Changes to a nanobody against auxin-binding protein

The target is auxin-binding protein from Pseudomonadota, possibly a single domain of it: MNSENMTVDVSPEQKSTWGNFVVRLDHGTDTLPLNKMHKCTIEIVDKEGNPVDGAMIMVDGGMPAHGHGLPTVPKVTKNLGSGKYLVEGIKFSMPGMWQLTFHIHVNDEKDVVIFNFKV

The starting nanobody, numbered sequentially like the target and not by an antibody scheme: QVQLVESGGGLVQAGGTLKLSCAASGSIEGIYEMAWYRQAPGKQRELVASILRYGSTFYADSVKGRFTISKDNAENTLYLRMNSLKPEDTAVYYCKAERLDRRLVYAYWGQGTQVTVSS

The two are predicted to dock like this:
């Protein structure tokens, strides 16, 4: 995992690792704040392109190269409907490459999606 | 290849405590999630608790406040401390690890350890 950061995909749209979902992440701004609390929206659709409502979503994140986590505890705070979820409590405390991972549970389906950020 | 070996199961009276351990060995780089699942006879295997690469933890509603998941990165060992055990917690408990290797995802399961809670 850490050995792959040389050619890092920073796309705001990612397919989940088991292939069950496509997730789009939107910060609402063009620039990511350094060492400042912020939030984002994620949109989850399934293989057929339908919005995924009712997901339980767990958030994790850190710096792969340094092996440490976020200084905060980000989480989903609102279900916005139509497969969209508000994520609050994000803070990239230093410059470099960060990851956010979203662990998605829907009924019997479990999957994970990984987003990379250059801050 | 990851190997997972569970221990710590047994027979305990309702209200009692058990601590499960899961030792991980092999190609453990790239593990992004470790979890405890359980399966009662005739039931589907269900998630109990998980711990993510950067330390975030999550619990099923049925065990929240009673169970604590943790890991020791130096010993590569996952733990589940189970307090206030109920007969409904009776199940085989399985350790699971998920690993990402560049373009492939892998899931590994332990053999399971029986937990029996008598009334």
């Amino acid at each position: 995992m850490n050995s792959e950061n040389m050619t890092v995909d920073v796309s705001p749209e990612q397919k989940s690792t088991w292939g069950n979902f496509v997730v789009r992440l939107d910060h609402g701004t063009d620039t990511l704040p350094l060492n400042k609390m912020h939030k984002c929206t994620i949109e989850i659709v399934d293989k057929e392109g339908n919005p995924v409502d009712g997901a339980m979503i767990m958030v994790d994140g850190g710096m792969p190269a340094h092996g440490h986590g976020l200084p905060t505890v980000p989480k989903v705070t609102k279900n916005l409907g139509s497969g969209k979820y508000l994520v609050e409590g994000i803070k990239f405390s230093m410059p470099g490459m960060w990851q956010l991972t979203f662990h998605i549970h829907v009924n019997d389906e479990k999957d994970v999606v990984i987003f990379n950020f250059k801050v | 290849q990851v190997q997972l070996v569970e221990s710590g199961g047994g027979l305990v009276q309702a209200g009692g405590t058990l601590k499960l351990s899961c030792a991980a060995s092999g190609s453990i780089e790239g593990i992004y999630e470790m979890a405890w699942y359980r399966q009662a006879p005739g039931k589907q295997r269900e998630l109990v608790a998980s711990i993510l690469r950067y330390g975030s933890t999550f619990y099923a509603d049925s065990v929240k406040g009673r169970f604590t998941i943790s890991k020791d990165n130096a010993e590569n060992t996952l733990y589940l401390r189970m307090n206030s055990l109920k007969p409904e917690d009776t199940a085989v408990y399985y350790c699971k690890a998920e690993r990402l290797d560049r373009r492939l995802v892998y899931a590994y399961w332990g053999q399971g350890t029986q937990v029996t809670v008598s009334s």

All structures and binding effects here, however plausible, are computed predictions and have not been measured.

The first mutant carries E98S, in the binder's CDR3. Predicted affinity goes down, and the starting design stays. Glu98 makes a hydrogen bond to the target's Trp18 and a salt bridge with its Lys110. Serine is shorter and uncharged, so it probably cannot replace either, and the mutant finds no reliable binding position.

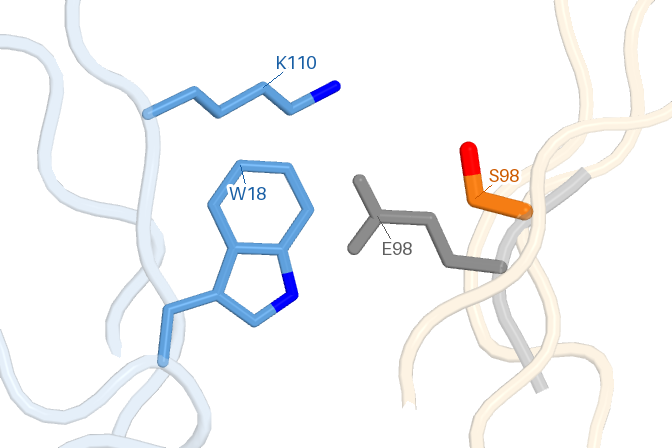
E98S beside target Trp18 and Lys110, with the old side chain gray, the new one orange and target residues blue. Throughout, dashed lines are the polar contacts of just the one model drawn; the description keeps to bonds found in a majority of the models.

Next is G30Y, in CDR1. With it in place, modelled binding is about the same as for the starting design, which is kept. Gly30 has no steady contact, and the tyrosine only grazes the target's Met1 and Asn2, while the binder's Glu33 stops packing against target His103. A ring at this edge seems to add little.

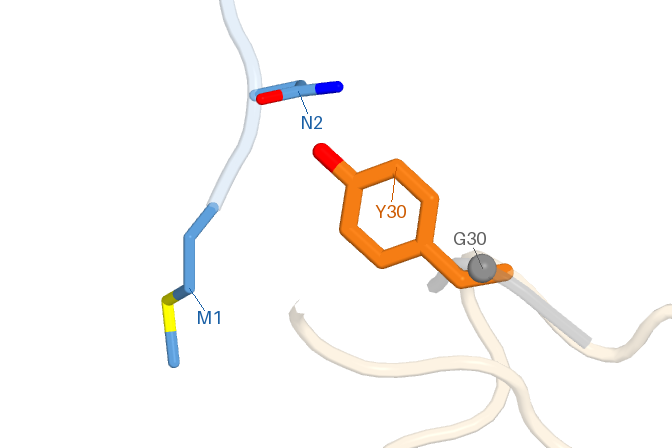
G30Y with target Met1 and Asn2.

Y54T in CDR2 comes together with L100M in CDR3. The pair leaves the binder's predicted hold far looser and is dropped. Tyr54 lies along the target's Asp60, Gly61, Gly62, Met63 and Gly69, hydrogen bonding to Gln99 and, through its backbone, to Asp60. Leu100 only brushes target Ile114. The mutant has no dependable placement. Glycines leave a flat surface that suits a ring, so losing the tyrosine is the likelier cause, though the changes are not separated.

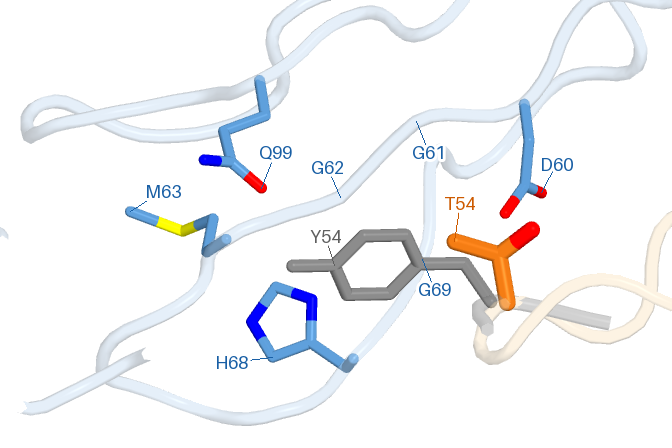
Y54T, laid onto the earlier design's pose, with target Asp60 to Met63, His68, Gly69 and Gln99.

The next mutant combines R53Q in CDR2 and V105Q in CDR3. Predicted affinity goes up, and this becomes the best design so far. Position 53 keeps its backbone hydrogen bond to target Asp60. Val105 packs against the target's Thr17 and Trp18, whereas Gln105 both packs on Trp18 and hydrogen bonds to it. That bond may help, but so might removing the arginine's charge, and neither change can be credited alone.

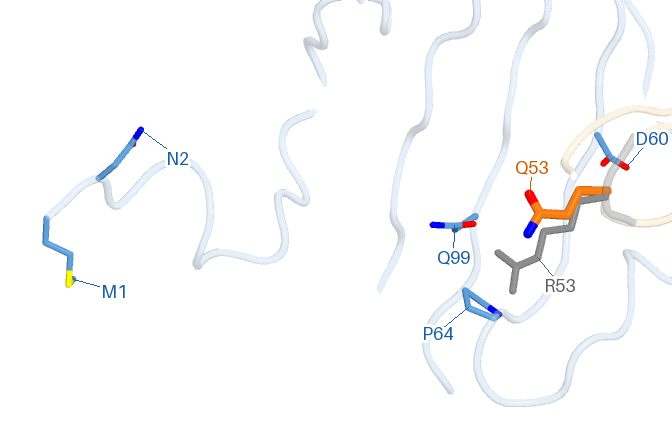
R53Q with target Met1, Asn2, Asp60, Pro64 and Gln99.

With Y54G and Q105V in place, computed binding is far weaker than for the best design so far, so both are discarded. Glycine removes the ring covering the target's Asp60 to Pro64, valine gives up the hydrogen bond to Trp18, and no clear binding arrangement emerges. Since the starting design docks with Val105, the missing tyrosine is probably the larger loss.

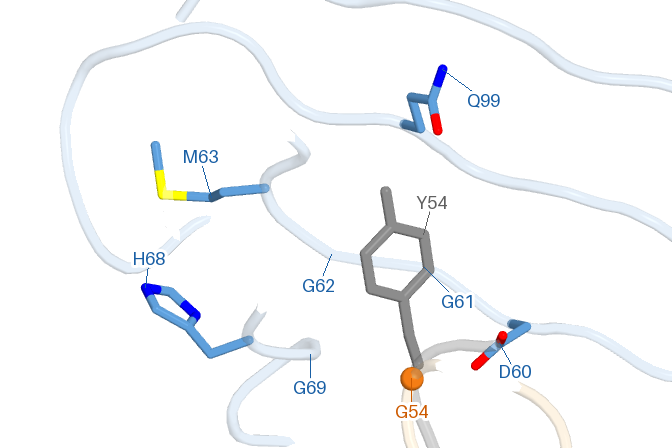
Y54G, laid onto the earlier design's pose, with target Asp60 to Met63, His68, Gly69 and Gln99.

Y54N and S56N, both in CDR2, leave the predicted hold much looser and are not kept. The binder's Ser56 hydrogen bonds to the backbone of target Val59 and engages Asp60 through both its own backbone and its side chain. The mutant cannot be placed with confidence. Asparagine can form hydrogen bonds, but it plausibly covers too little surface at 54 and is too bulky at 56.

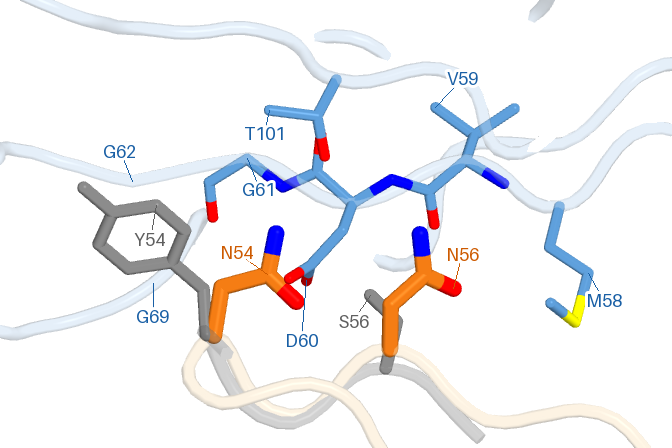
Y54N and S56N, laid onto the earlier design's pose, with target Met58 to Gly62, Gly69 and Thr101.

Now L52F in CDR2 is paired with Y106F in CDR3. Predicted affinity rises, giving a new best design so far. Phe52 packs against the same target residues as the leucine it replaces, Met58, Asp60 and His103, and position 106 has no steady contact before or after. A broad ring may fit better between methionine and histidine, although an indirect effect of Phe106 cannot be excluded.

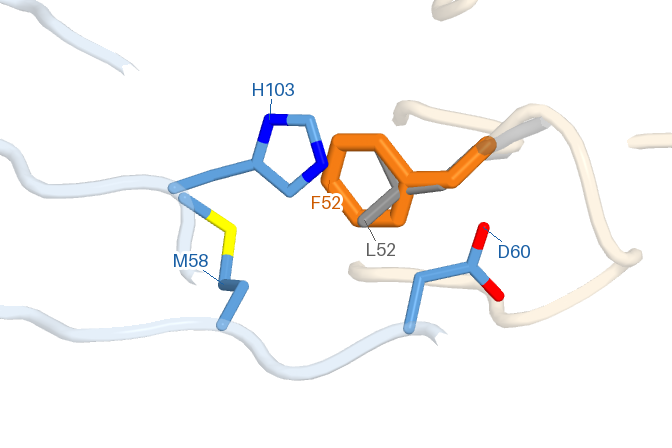
L52F with target Met58, Asp60 and His103.

With F58S in CDR2 and K96L in CDR3, modelled binding is about the same as for the best design so far, which stands. The binder's Phe58 rests on the target's Met56 and Met58, and serine keeps only a light touch on Met58. Leucine removes a positive charge from beside target Lys110. Elsewhere, binder Tyr37 gains a hydrogen bond to Lys110, Gln105 and Ala107 pack on target Thr17 and Trp18 respectively, and Tyr32 leaves target His103. Lost packing and relieved repulsion may cancel.

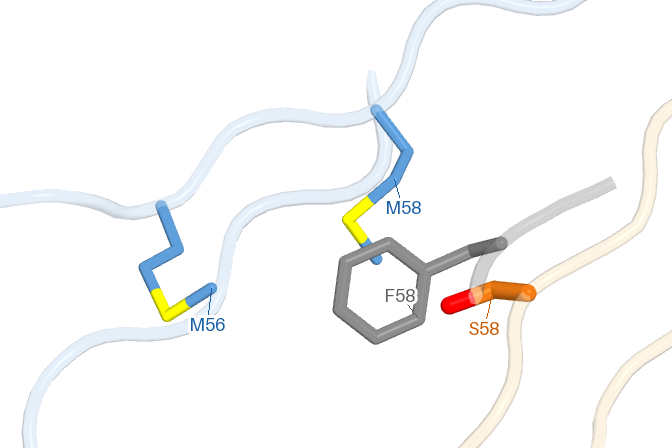
F58S with target Met56 and Met58.

Q53L and F58L, both in CDR2, loosen the predicted hold and are set aside. Leu53 retains the backbone hydrogen bond to target Asp60, but Leu58 has no steady contact with the methionines that the ring reaches. This loss may matter more with no offsetting change near Lys110, though a greasy side chain at 53 could also contribute.

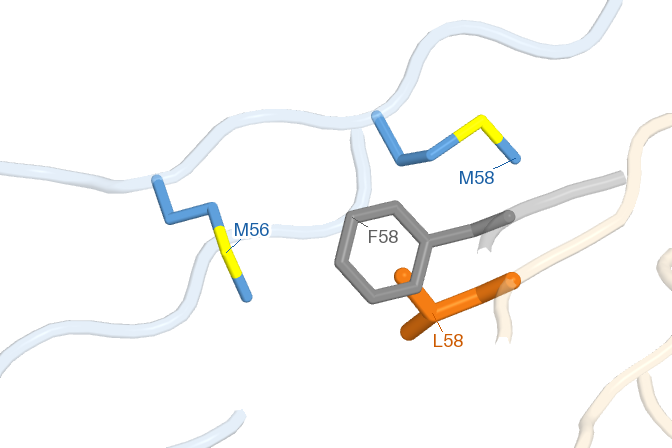
F58L with target Met56 and Met58.

The following mutant has R103L and Q105M, in CDR3. Predicted affinity falls, and neither is carried forward. The binder's Arg103 only skims target Thr17, and leucine loses even that. Met105 still packs on target Trp18 but lacks the glutamine's hydrogen bond, which suggests that a polar tip is useful here.

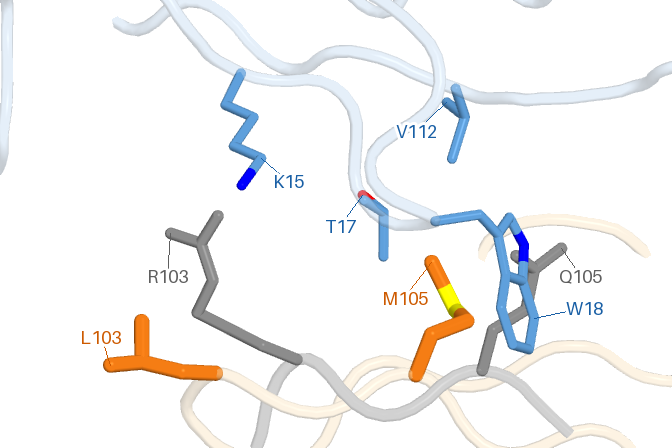
Q105M and R103L with target Lys15, Thr17, Trp18 and Val112.

With E33Q in CDR1 and Q105F in CDR3, computed binding is far weaker than for the best design so far, and the pair is dropped. Glu33 forms a salt bridge with target Lys110, which neutral Gln33 hardly touches. Phe105 packs on Trp18 without a hydrogen bond. In CDR2, Tyr54 also loses target Met63 and Phe58 loses target Met56, so giving up these polar anchors may shift the whole binder.

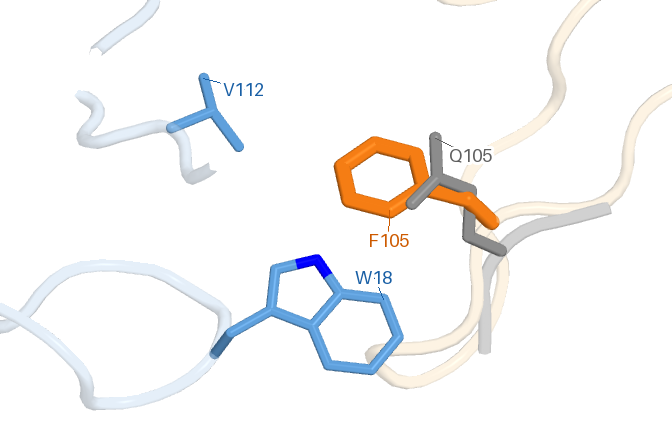
Q105F, with the old binder laid onto the new pose, beside target Trp18 and Val112.

F52I and K96W leave the predicted hold far looser, and the best design so far is unchanged. The mutant settles into no reliable position. Isoleucine branches close to the backbone and may fit poorly against the target's Met58, Asp60 and His103, where leucine and phenylalanine both sit. Tryptophan removes the like charge near target Lys110 but may crowd that spot.

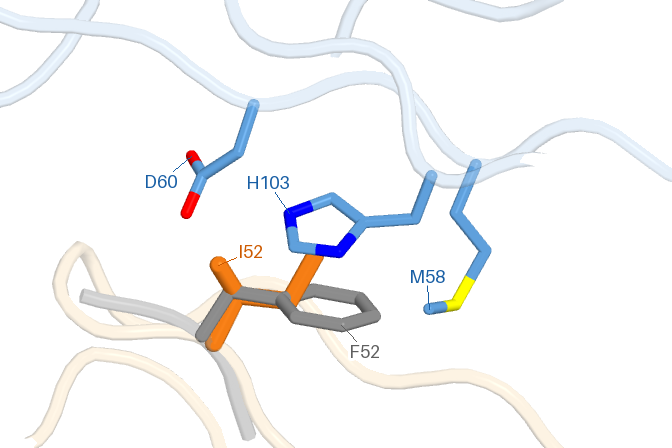
F52I with target Met58, Asp60 and His103.

Next come G55H in CDR2 and R103Y in CDR3. Predicted affinity stays about the same, and the changes are not adopted. Like Gly55, His55 brushes target Asp60, and it adds only a glancing contact with Gly67. Tyr103 loses the arginine's faint contact with target Thr17. Both positions appear peripheral.

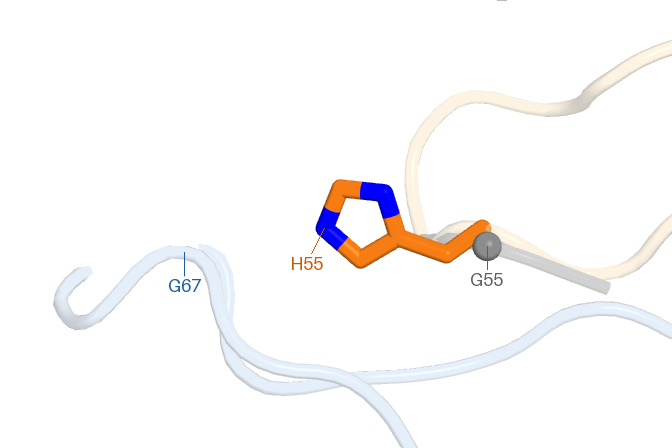
G55H with target Gly67.

With Y54W alone, modelled binding is weaker than for the best design so far, so tyrosine stays. Tryptophan keeps the backbone hydrogen bond to target Asp60, still covers Gly61, Gly62 and Pro64, and reaches His68 and Gly69. However, it loses Met63 and merely packs against Gln99, to which tyrosine hydrogen bonds. A larger ring seems to preserve the docking without making up for the hydroxyl.

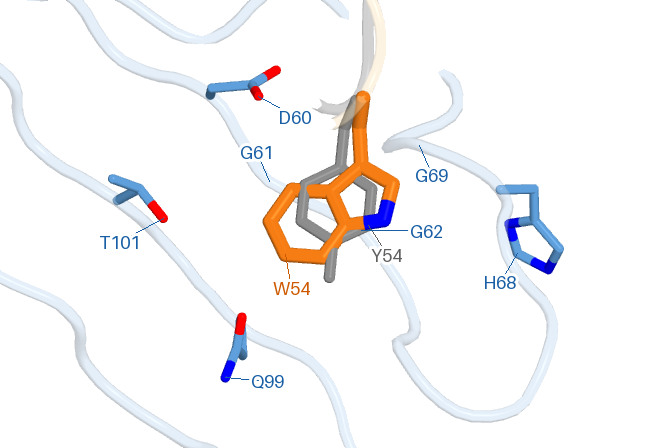
Y54W with target Asp60 to Gly62, His68, Gly69, Gln99 and Thr101.

F58R and E98Q loosen the predicted hold greatly and are discarded. Arginine puts a charge where the binder's ring meets target Met56 and Met58, and glutamine cannot form the salt bridge with target Lys110. No trustworthy placement results. This echoes E98S and is consistent with a need for an acid at 98, although the arginine may share the blame.

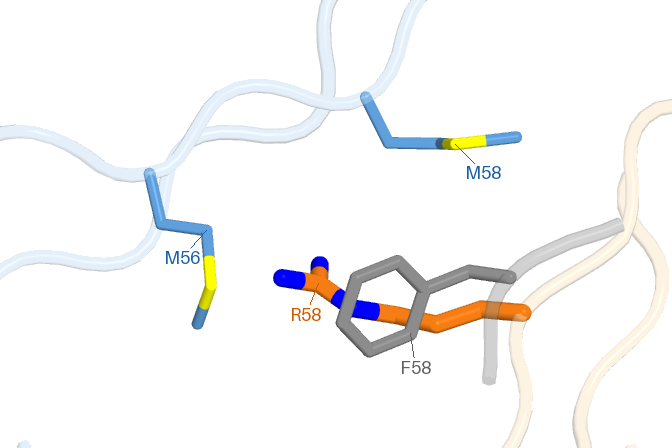
F58R with target Met56 and Met58.

The next mutant carries F52S and S56R. Predicted affinity drops sharply, and neither is kept. Serine at 52 removes the ring lying on target Met58, Asp60 and His103, and the mutant has no clear docking position. Arginine at 56 might in principle pair with Asp60, but it is probably too long for the place where serine bonds closely to Val59 and Asp60.

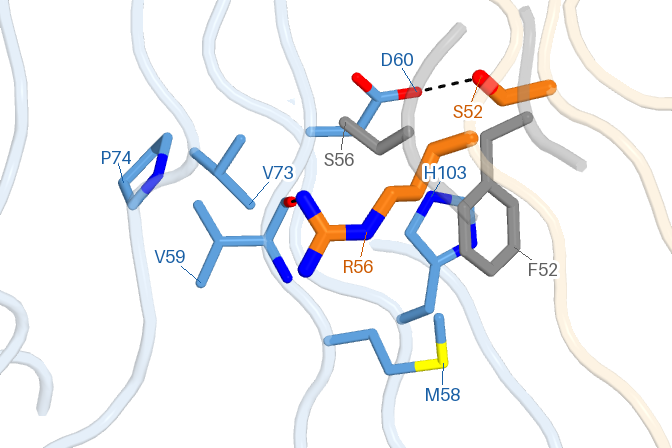
S56R and F52S with target Met58 to Asp60, Val73, Pro74 and His103.

With Y32Q in CDR1, computed binding is stronger, and this mutant takes over as the best design so far. Tyr32 packs on the target's His103 and Val112, while glutamine only lightly touches those residues, Thr17 and Ile114. The gains appear in CDR3, where Glu98 hydrogen bonds to target Trp18, Gln105 packs on Thr17 and Ala107 packs on Trp18. The slimmer side chain may let that loop settle closer.

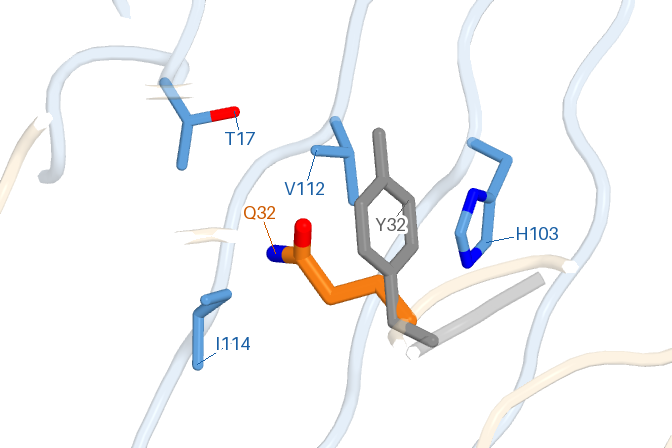
Y32Q with target Thr17, His103, Val112 and Ile114.

F58L and K96R leave the predicted hold far looser and are dropped. The binder's Leu58 keeps target Met58 but loses Met56, and Arg96 still holds a positive charge near target Lys110. Although binder Leu100 gains packing on Trp18, Glu98 loses its hydrogen bond there, and Tyr54 slips off target Met63 and Pro64. The smaller residue at 58 and the bulkier cation at 96 may together unseat the binder.

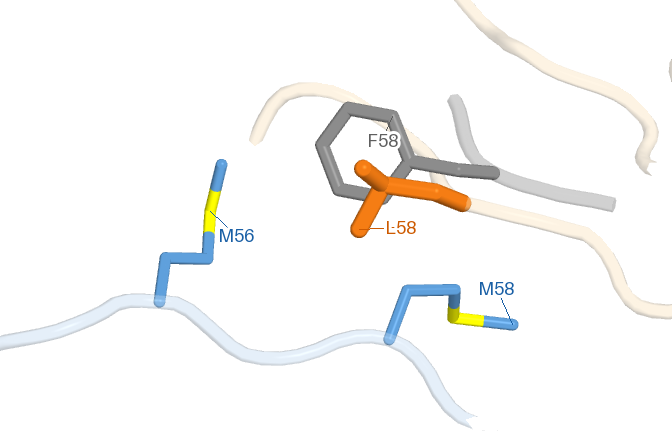
F58L with target Met56 and Met58.

The best design overall carries Y32Q, L52F, R53Q, V105Q and Y106F. It is predicted to bind far better than the start, with a confidently modelled interface.

Its sequence: QVQLVESGGGLVQAGGTLKLSCAASGSIEGIQEMAWYRQAPGKQRELVASIFQYGSTFYADSVKGRFTISKDNAENTLYLRMNSLKPEDTAVYYCKAERLDRRLQFAYWGQGTQVTVSS

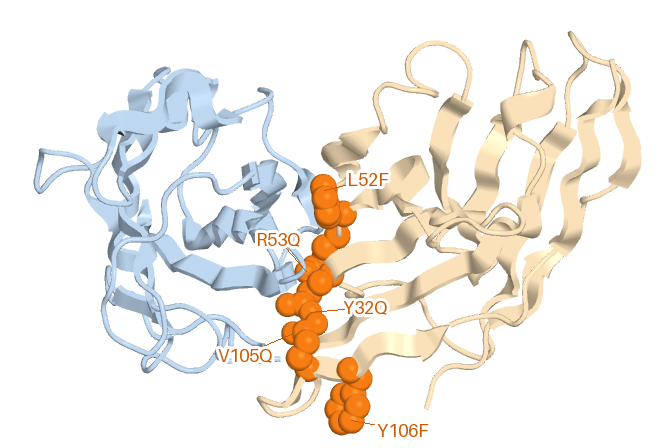
The whole final complex, with the target pale blue, the binder pale orange and side chains that differ from the start as orange spheres.

The predictions favor a binder whose CDR2 lies closely along the target's Met58 to Pro64. Tyrosine suits binder position 54, with a ring for the glycine-rich surface and a hydroxyl for target Gln99. Small, polar Ser56 and the backbone at 53 and 54 hold target Asp60. Phenylalanine is favored at 52, against target Met58 and His103, and at 58, against target Met56 and Met58, though the latter can be lost without predicted cost alongside K96L.

Across the interface, the predictions favor acids at binder positions 33 and 98 to pair with target Lys110, glutamine at 105 to bond and pack with target Thr17 and Trp18, and glutamine over tyrosine at 32. They argue against shrinking 52 or 54, enlarging 56, neutralizing either acid, making 105 nonpolar or putting a bulkier residue at 96, although most of that evidence comes from paired changes. Aromatic side chains at the peripheral positions 30, 55 and 103 bring no predicted gain.